# A nanobody against a ubiquitin-like protein from Nosematidae

The starting design is a 125-residue nanobody (VHH) that sits against a strand and a helix of its target, a ubiquitin-like domain-containing protein from Nosematidae. All structures and binding outcomes here are computed predictions, not measurements.

Target sequence: MGDNSKINDQEKITLKIQDQDGSTLEFKVKKNVTFRKILKTFADNVHKNPNELRLTFNGKVLGLDETPDLRNMEDGDELEVFALQVGGSYIKYFFYLFFMIDFFHKTR

Starting nanobody: QVQLQESGGGLVQAGGSLRLSCAASGGTLGTYSMGWFRQAPGKEREFVAASDPDGDITYYADSVRGRFTISRDNAKNTVYLEMNSLKPEDTAVYYCAAVLGEPSSMSAPSSYDFWGQGTQVTVSS

Residues are numbered sequentially along each chain, not by an antibody scheme.

The nanobody's CDR2 loop makes most of the contacts. Its Asp56 and Thr58 form backbone hydrogen bonds with target Lys30 and Lys28, and its Gly55 backbone bonds to target Lys12. Its Asp52, Asp54 and Asp56 all form salt bridges with target Lys37, and Asp56 also pairs with target Lys30. Nanobody Ile57 lies between the strand and the helix, while Tyr59 rests along the strand.

From the framework, Tyr60 leans on target Lys28 and Arg65 pairs with target Glu26. From CDR3, Met106 meets target Asn45.

Each trial changes the nanobody and is compared with the template, meaning the best design so far.

## D52N

Q: Does the D52N variant show enhanced predicted affinity over the template?

A: No, diminished. In CDR2, Asp52 forms a salt bridge with Lys37 on the target helix. Asparagine has a similar shape but no charge, and only grazes that lysine. Nanobody Asp56 also loses its salt bridge to target Lys30, though the two stay in contact. The negative charge probably matters, even with other aspartates nearby.

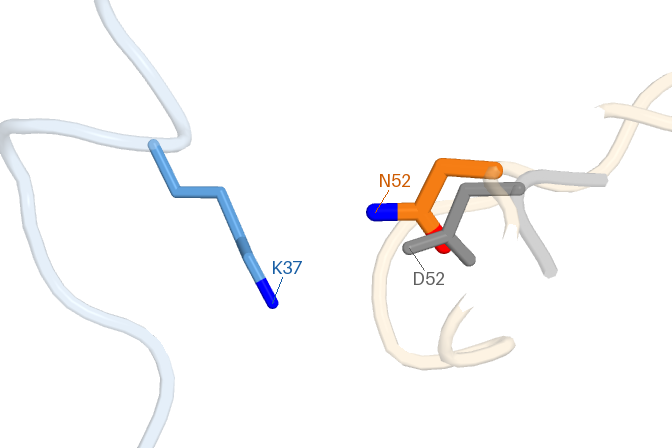
D52N beside target Lys37, with the old side chain in gray, the new one in orange and target residues in blue. Throughout, dashed lines are the polar contacts of just the one model drawn; the text goes by what most predictions agree on, which may be fewer bonds.

## Y59Q

Q: Rate Y59Q: is it predicted to help, hurt or be neutral?

A: It hurts, by a wide margin. Tyr59 in CDR2 lies across Leu25, Glu26 and Phe27 of the target strand, whereas glutamine keeps only Phe27. A flexible polar side chain seems a poor substitute for a broad ring on this partly hydrophobic surface.

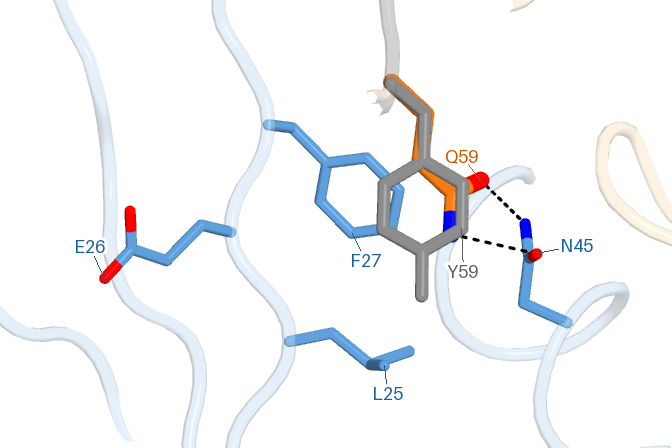
Y59Q with target Leu25, Glu26, Phe27 and Asn45.

## S104F

Q: What's the verdict on S104F?

A: Neutral, with predicted binding about the same. Ser104 in CDR3 only brushes target Asp44 and Asn45. Phenylalanine rests against His47 in a target loop, while nanobody Tyr59 loses its contact with target Glu26. The new ring contact brings no net benefit, and Ser104 stays.

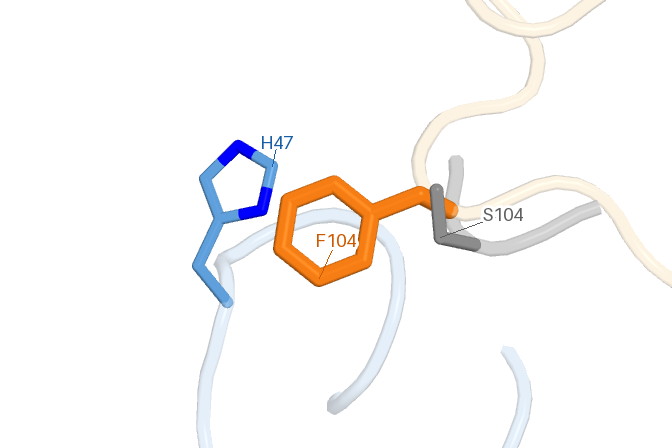
S104F with target His47.

## Y59T

Q: Which direction does the predicted affinity move with Y59T?

A: Sharply downward. Threonine keeps contact with target Phe27 and adds a hydrogen bond to the backbone of target Glu26, but it gives up the tyrosine's packing against Leu25 and Glu26. As with glutamine, the likely cost is lost coverage of the strand, which the hydrogen bond does not repay.

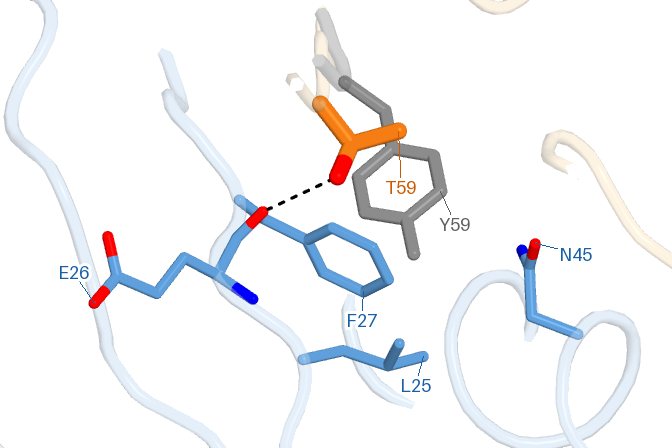
Y59T with target Leu25, Glu26, Phe27 and Asn45.

## I57Y

Q: Is predicted affinity enhanced in the I57Y variant?

A: No, greatly diminished. Ile57 in CDR2 nestles among Phe27 and Val29 of the target strand and Lys37, Ile38 and Thr41 of its helix. The tyrosine variant cannot be placed reliably on the target, so its contacts are unknown. A large ring may simply not fit this groove.

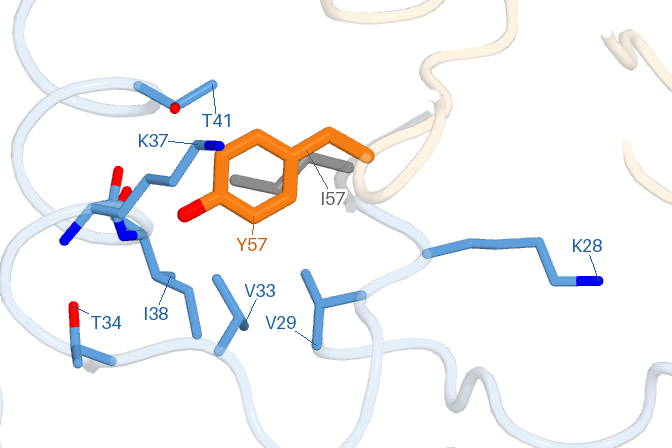
I57Y laid onto the earlier design's pose, with target Val29, Val33, Lys37, Ile38 and Thr41.

## S105L

Q: Rate S105L for predicted binding: helps, hurts or neutral?

A: Hurts. Ser105 in CDR3 makes only glancing contact with target Asn45 and His47. Leucine presses against both, and nanobody Tyr59 loses its contact with target Glu26. The added packing does not pay, perhaps because a long side chain sits awkwardly at this polar edge.

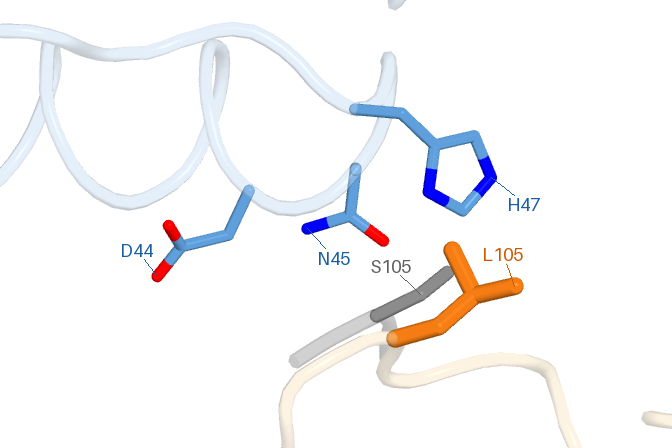
S105L with target Asp44, Asn45 and His47.

## I57V

Q: What's the verdict on I57V?

A: Unfavourable, with far weaker predicted binding. Valine keeps isoleucine's branching and hydrophobic character and is just one carbon smaller, yet no dependable binding arrangement emerges. That carbon may be needed to fill the groove between target Phe27 and Ile38.

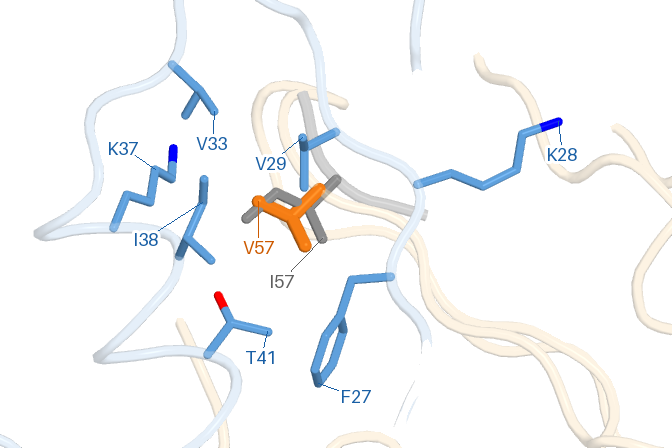
I57V with target Phe27, Val29, Lys37, Ile38 and Thr41.

## I57T

Q: Which way does I57T move the predicted affinity?

A: Steeply downward. Threonine is shorter than isoleucine and would bring a hydroxyl toward the hydrophobic Phe27, Val29 and Ile38 of the target. The variant's position is too uncertain to read contacts from, but poor filling and added polarity are both plausible costs.

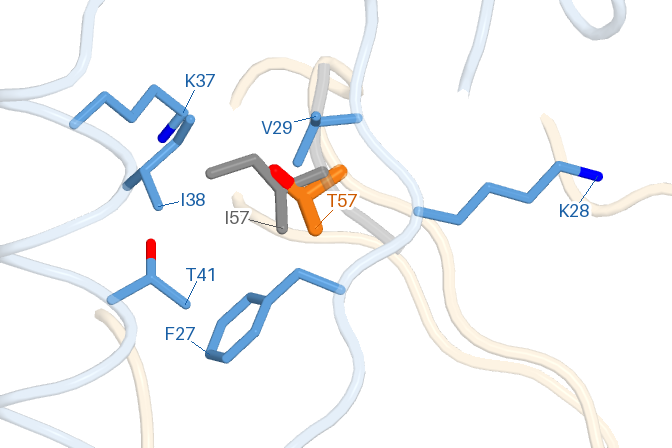
I57T with target Phe27, Val29, Lys37, Ile38 and Thr41.

## I57H

Q: Does the I57H variant show enhanced predicted affinity over the template?

A: No, it is much diminished, and the complex has no trustworthy arrangement. Histidine's flat, polar ring presumably cannot reproduce the fit of isoleucine between the target's strand and helix. The starting design remains the template.

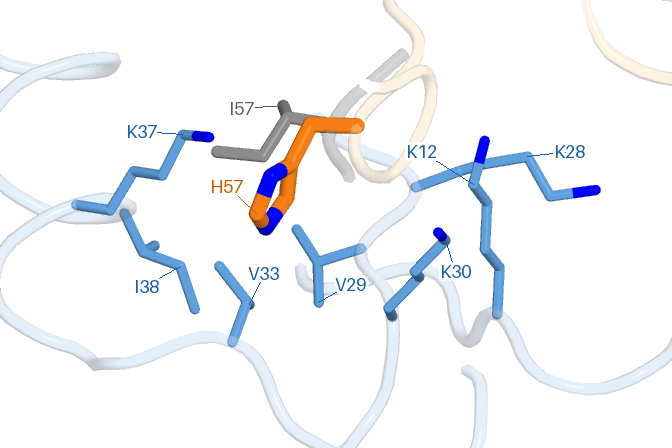
I57H laid onto the earlier design's pose, with target Lys28, Val29, Lys30, Lys37 and Ile38.

## T58S

Q: Rate T58S: is it predicted to help, hurt or be neutral?

A: It helps. Thr58 in CDR2 pairs its backbone with that of target Lys28. Serine keeps this pairing and adds a hydrogen bond to target Lys12, while nanobody Tyr59 loses its contact with target Glu26. Shedding threonine's methyl group may ease the fit against the strand; the new bond need not be the cause. T58S is carried into the template.

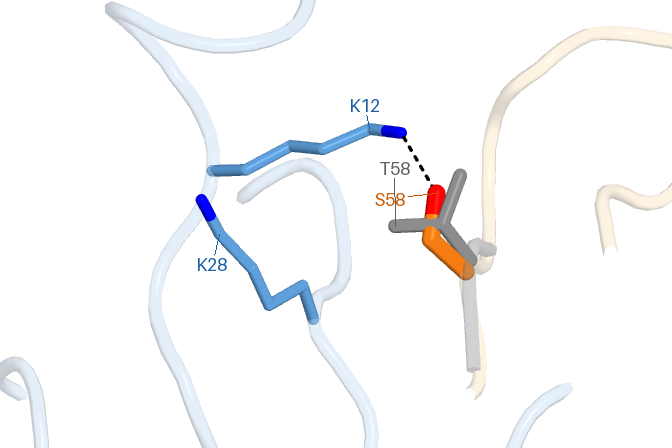
T58S with target Lys12 and Lys28.

## I57V on the Ser58 template

Q: What's the verdict on I57V with Ser58 in place?

A: Unfavourable, with predicted binding far weaker. This time the contacts can be read: valine touches target Phe27, Val29 and Thr41 but loses isoleucine's contacts with Lys37 and Ile38. Nanobody Glu102 gains a salt bridge to target Lys37 without rescuing the design. This supports the idea that position 57 must reach fully across to the helix.

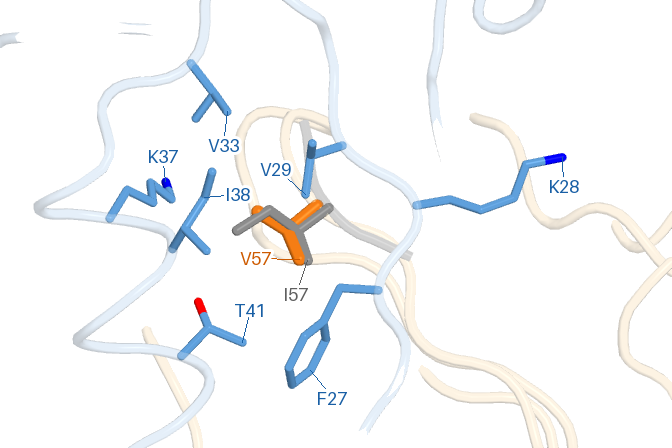
I57V with target Phe27, Val29, Lys37, Ile38 and Thr41.

## S58A

Q: Which direction does the predicted affinity move with S58A?

A: Nowhere; it stays about level. Alanine loses serine's hydrogen bond to target Lys12 but keeps the backbone pairing with target Lys28. The bond to Lys12 therefore looks dispensable, and serine's advantage over threonine more likely comes from being small and unbranched. The template keeps Ser58.

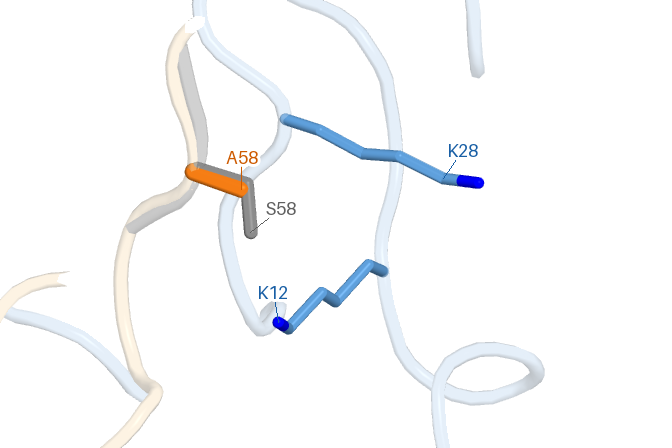
S58A with target Lys12 and Lys28.

## I57L

Q: Is predicted affinity enhanced in the I57L variant?

A: No, strongly diminished. Leucine matches isoleucine in size and hydrophobicity but branches one carbon farther from the backbone, and the variant finds no reliable seat on the target. Together with the other replacements, this suggests that the groove around target Phe27, Val29 and Ile38 selects for shape as well as chemistry.

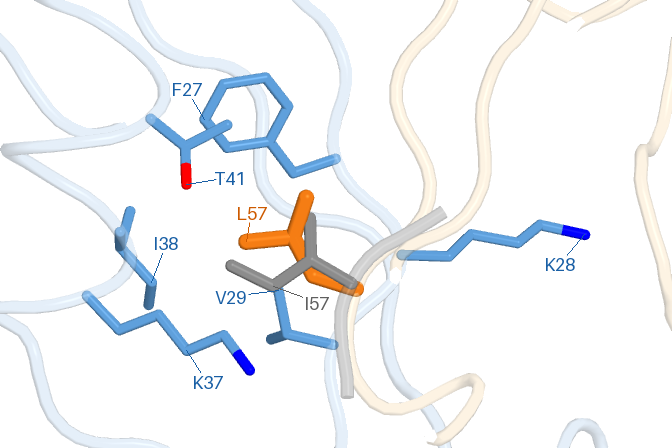
I57L with target Phe27, Val29, Lys37, Ile38 and Thr41.

## D56N

Q: Rate D56N for predicted binding: helps, hurts or neutral?

A: Hurts, and heavily. Asparagine preserves this CDR2 position's backbone bond to target Lys30 and its contact with target Val33, but loses the salt bridges to Lys30 and Lys37. Nanobody Asp54 also loses its bridge to Lys37, while Glu102 gains one. A negative charge between the two lysines appears to hold the wider network together.

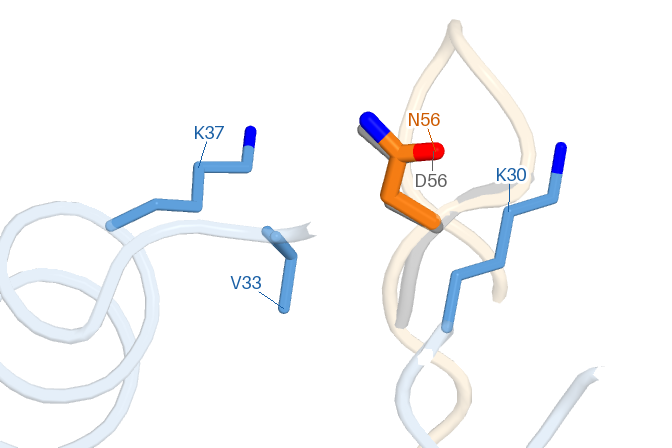
D56N with target Lys30, Val33 and Lys37.

## S105T

Q: What's the verdict on S105T?

A: Favourable: predicted binding improves. Like serine, threonine only skims target Asn45 and His47, so the contacts do not explain the gain. Its compact branch might steady CDR3 without the reach of leucine. S105T joins T58S in the template.

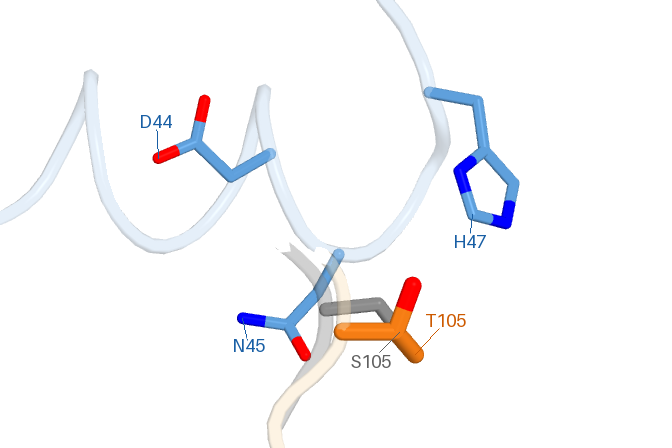
S105T with target Asp44, Asn45 and His47.

## E102G

Q: Which way does E102G move the predicted affinity?

A: Upward. Glu102 in CDR3 lies at the fringe of target Lys40 and Asp44, and glycine makes no lasting contact with the target. No new contact at this position accounts for the result. Removing a negative charge near Asp44 may help, or glycine may let the loop settle differently. E102G is carried into the template.

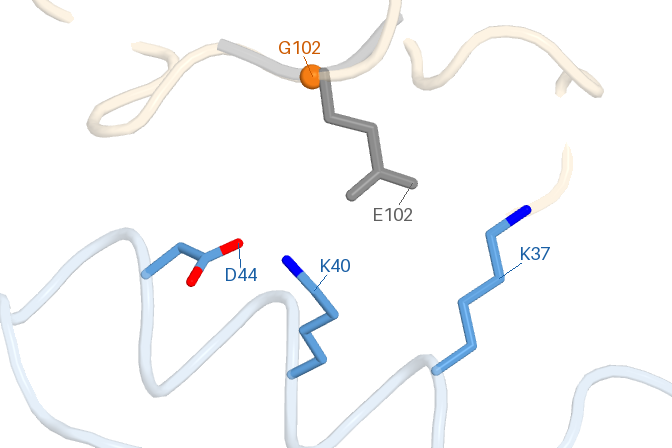
E102G with target Lys37, Lys40 and Asp44.

## T105N

Q: Does the T105N variant show enhanced predicted affinity over the template?

A: No, diminished. In the current template, Thr105 rests against target His47. Asparagine gives up that contact and only brushes target Asn45. Since leucine reaches His47 and also fares poorly, touching the histidine is evidently not enough, and threonine's compact shape may be what suits this spot. Thr105 stays.

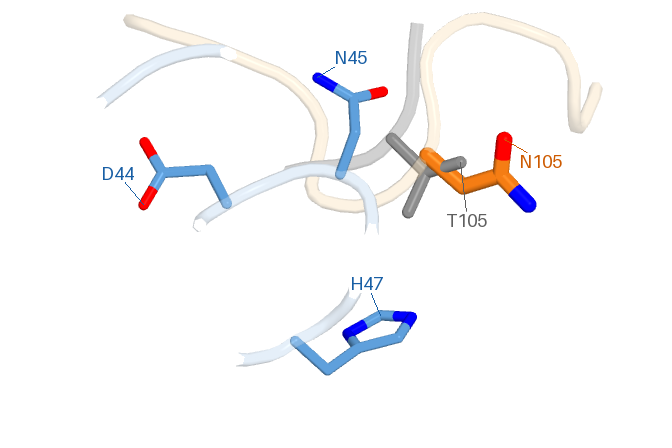
T105N with target Asp44, Asn45 and His47.

## The final design: T58S+E102G+S105T

The best design overall carries T58S+E102G+S105T. It is predicted to bind far better than the starting design, and its interface is modelled with confidence.

Final nanobody: QVQLQESGGGLVQAGGSLRLSCAASGGTLGTYSMGWFRQAPGKEREFVAASDPDGDISYYADSVRGRFTISRDNAKNTVYLEMNSLKPEDTAVYYCAAVLGGPSTMSAPSSYDFWGQGTQVTVSS

The CDR2 salt bridges and backbone bonds are intact, and Tyr59 again covers target Leu25, Glu26 and Phe27. In CDR3, Thr105 rests on target His47, and Met106 touches target Thr41 as well as Asn45.

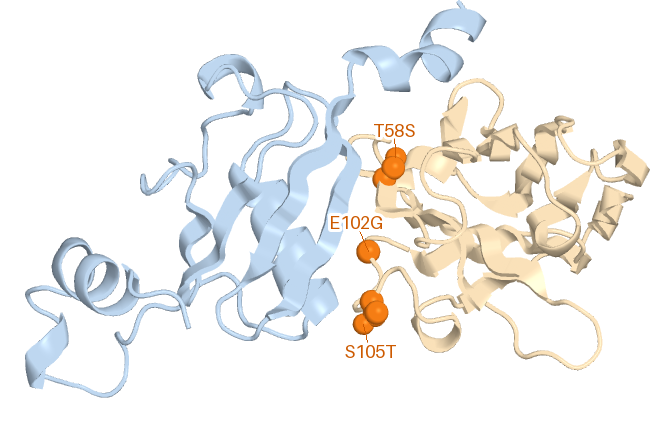
The whole final complex, with the target in pale blue, the nanobody in pale orange and the side chains that differ from the start as orange spheres.

## What this target wants from a binder

The predictions favor an interface carried by CDR2. Position 57 needs isoleucine in the groove between the target's strand and helix, since smaller, polar, aromatic and differently branched replacements all fare far worse. Position 59 favors tyrosine's broad ring over target Leu25 to Phe27. Positions 52 and especially 56 favor aspartate, facing target Lys37 and, for position 56, Lys30 too. Asp54, Tyr60, Arg65 and Met106 also make contacts, but their importance is untested.

Around this core, the predictions favor small side chains: serine or alanine at 58, glycine at 102 and threonine at 105. They argue against neutralizing Asp52 or Asp56, trading the Tyr59 ring for a smaller polar group, or placing leucine or asparagine at 105. Added bulk near target His47 makes contacts but brings no predicted gain.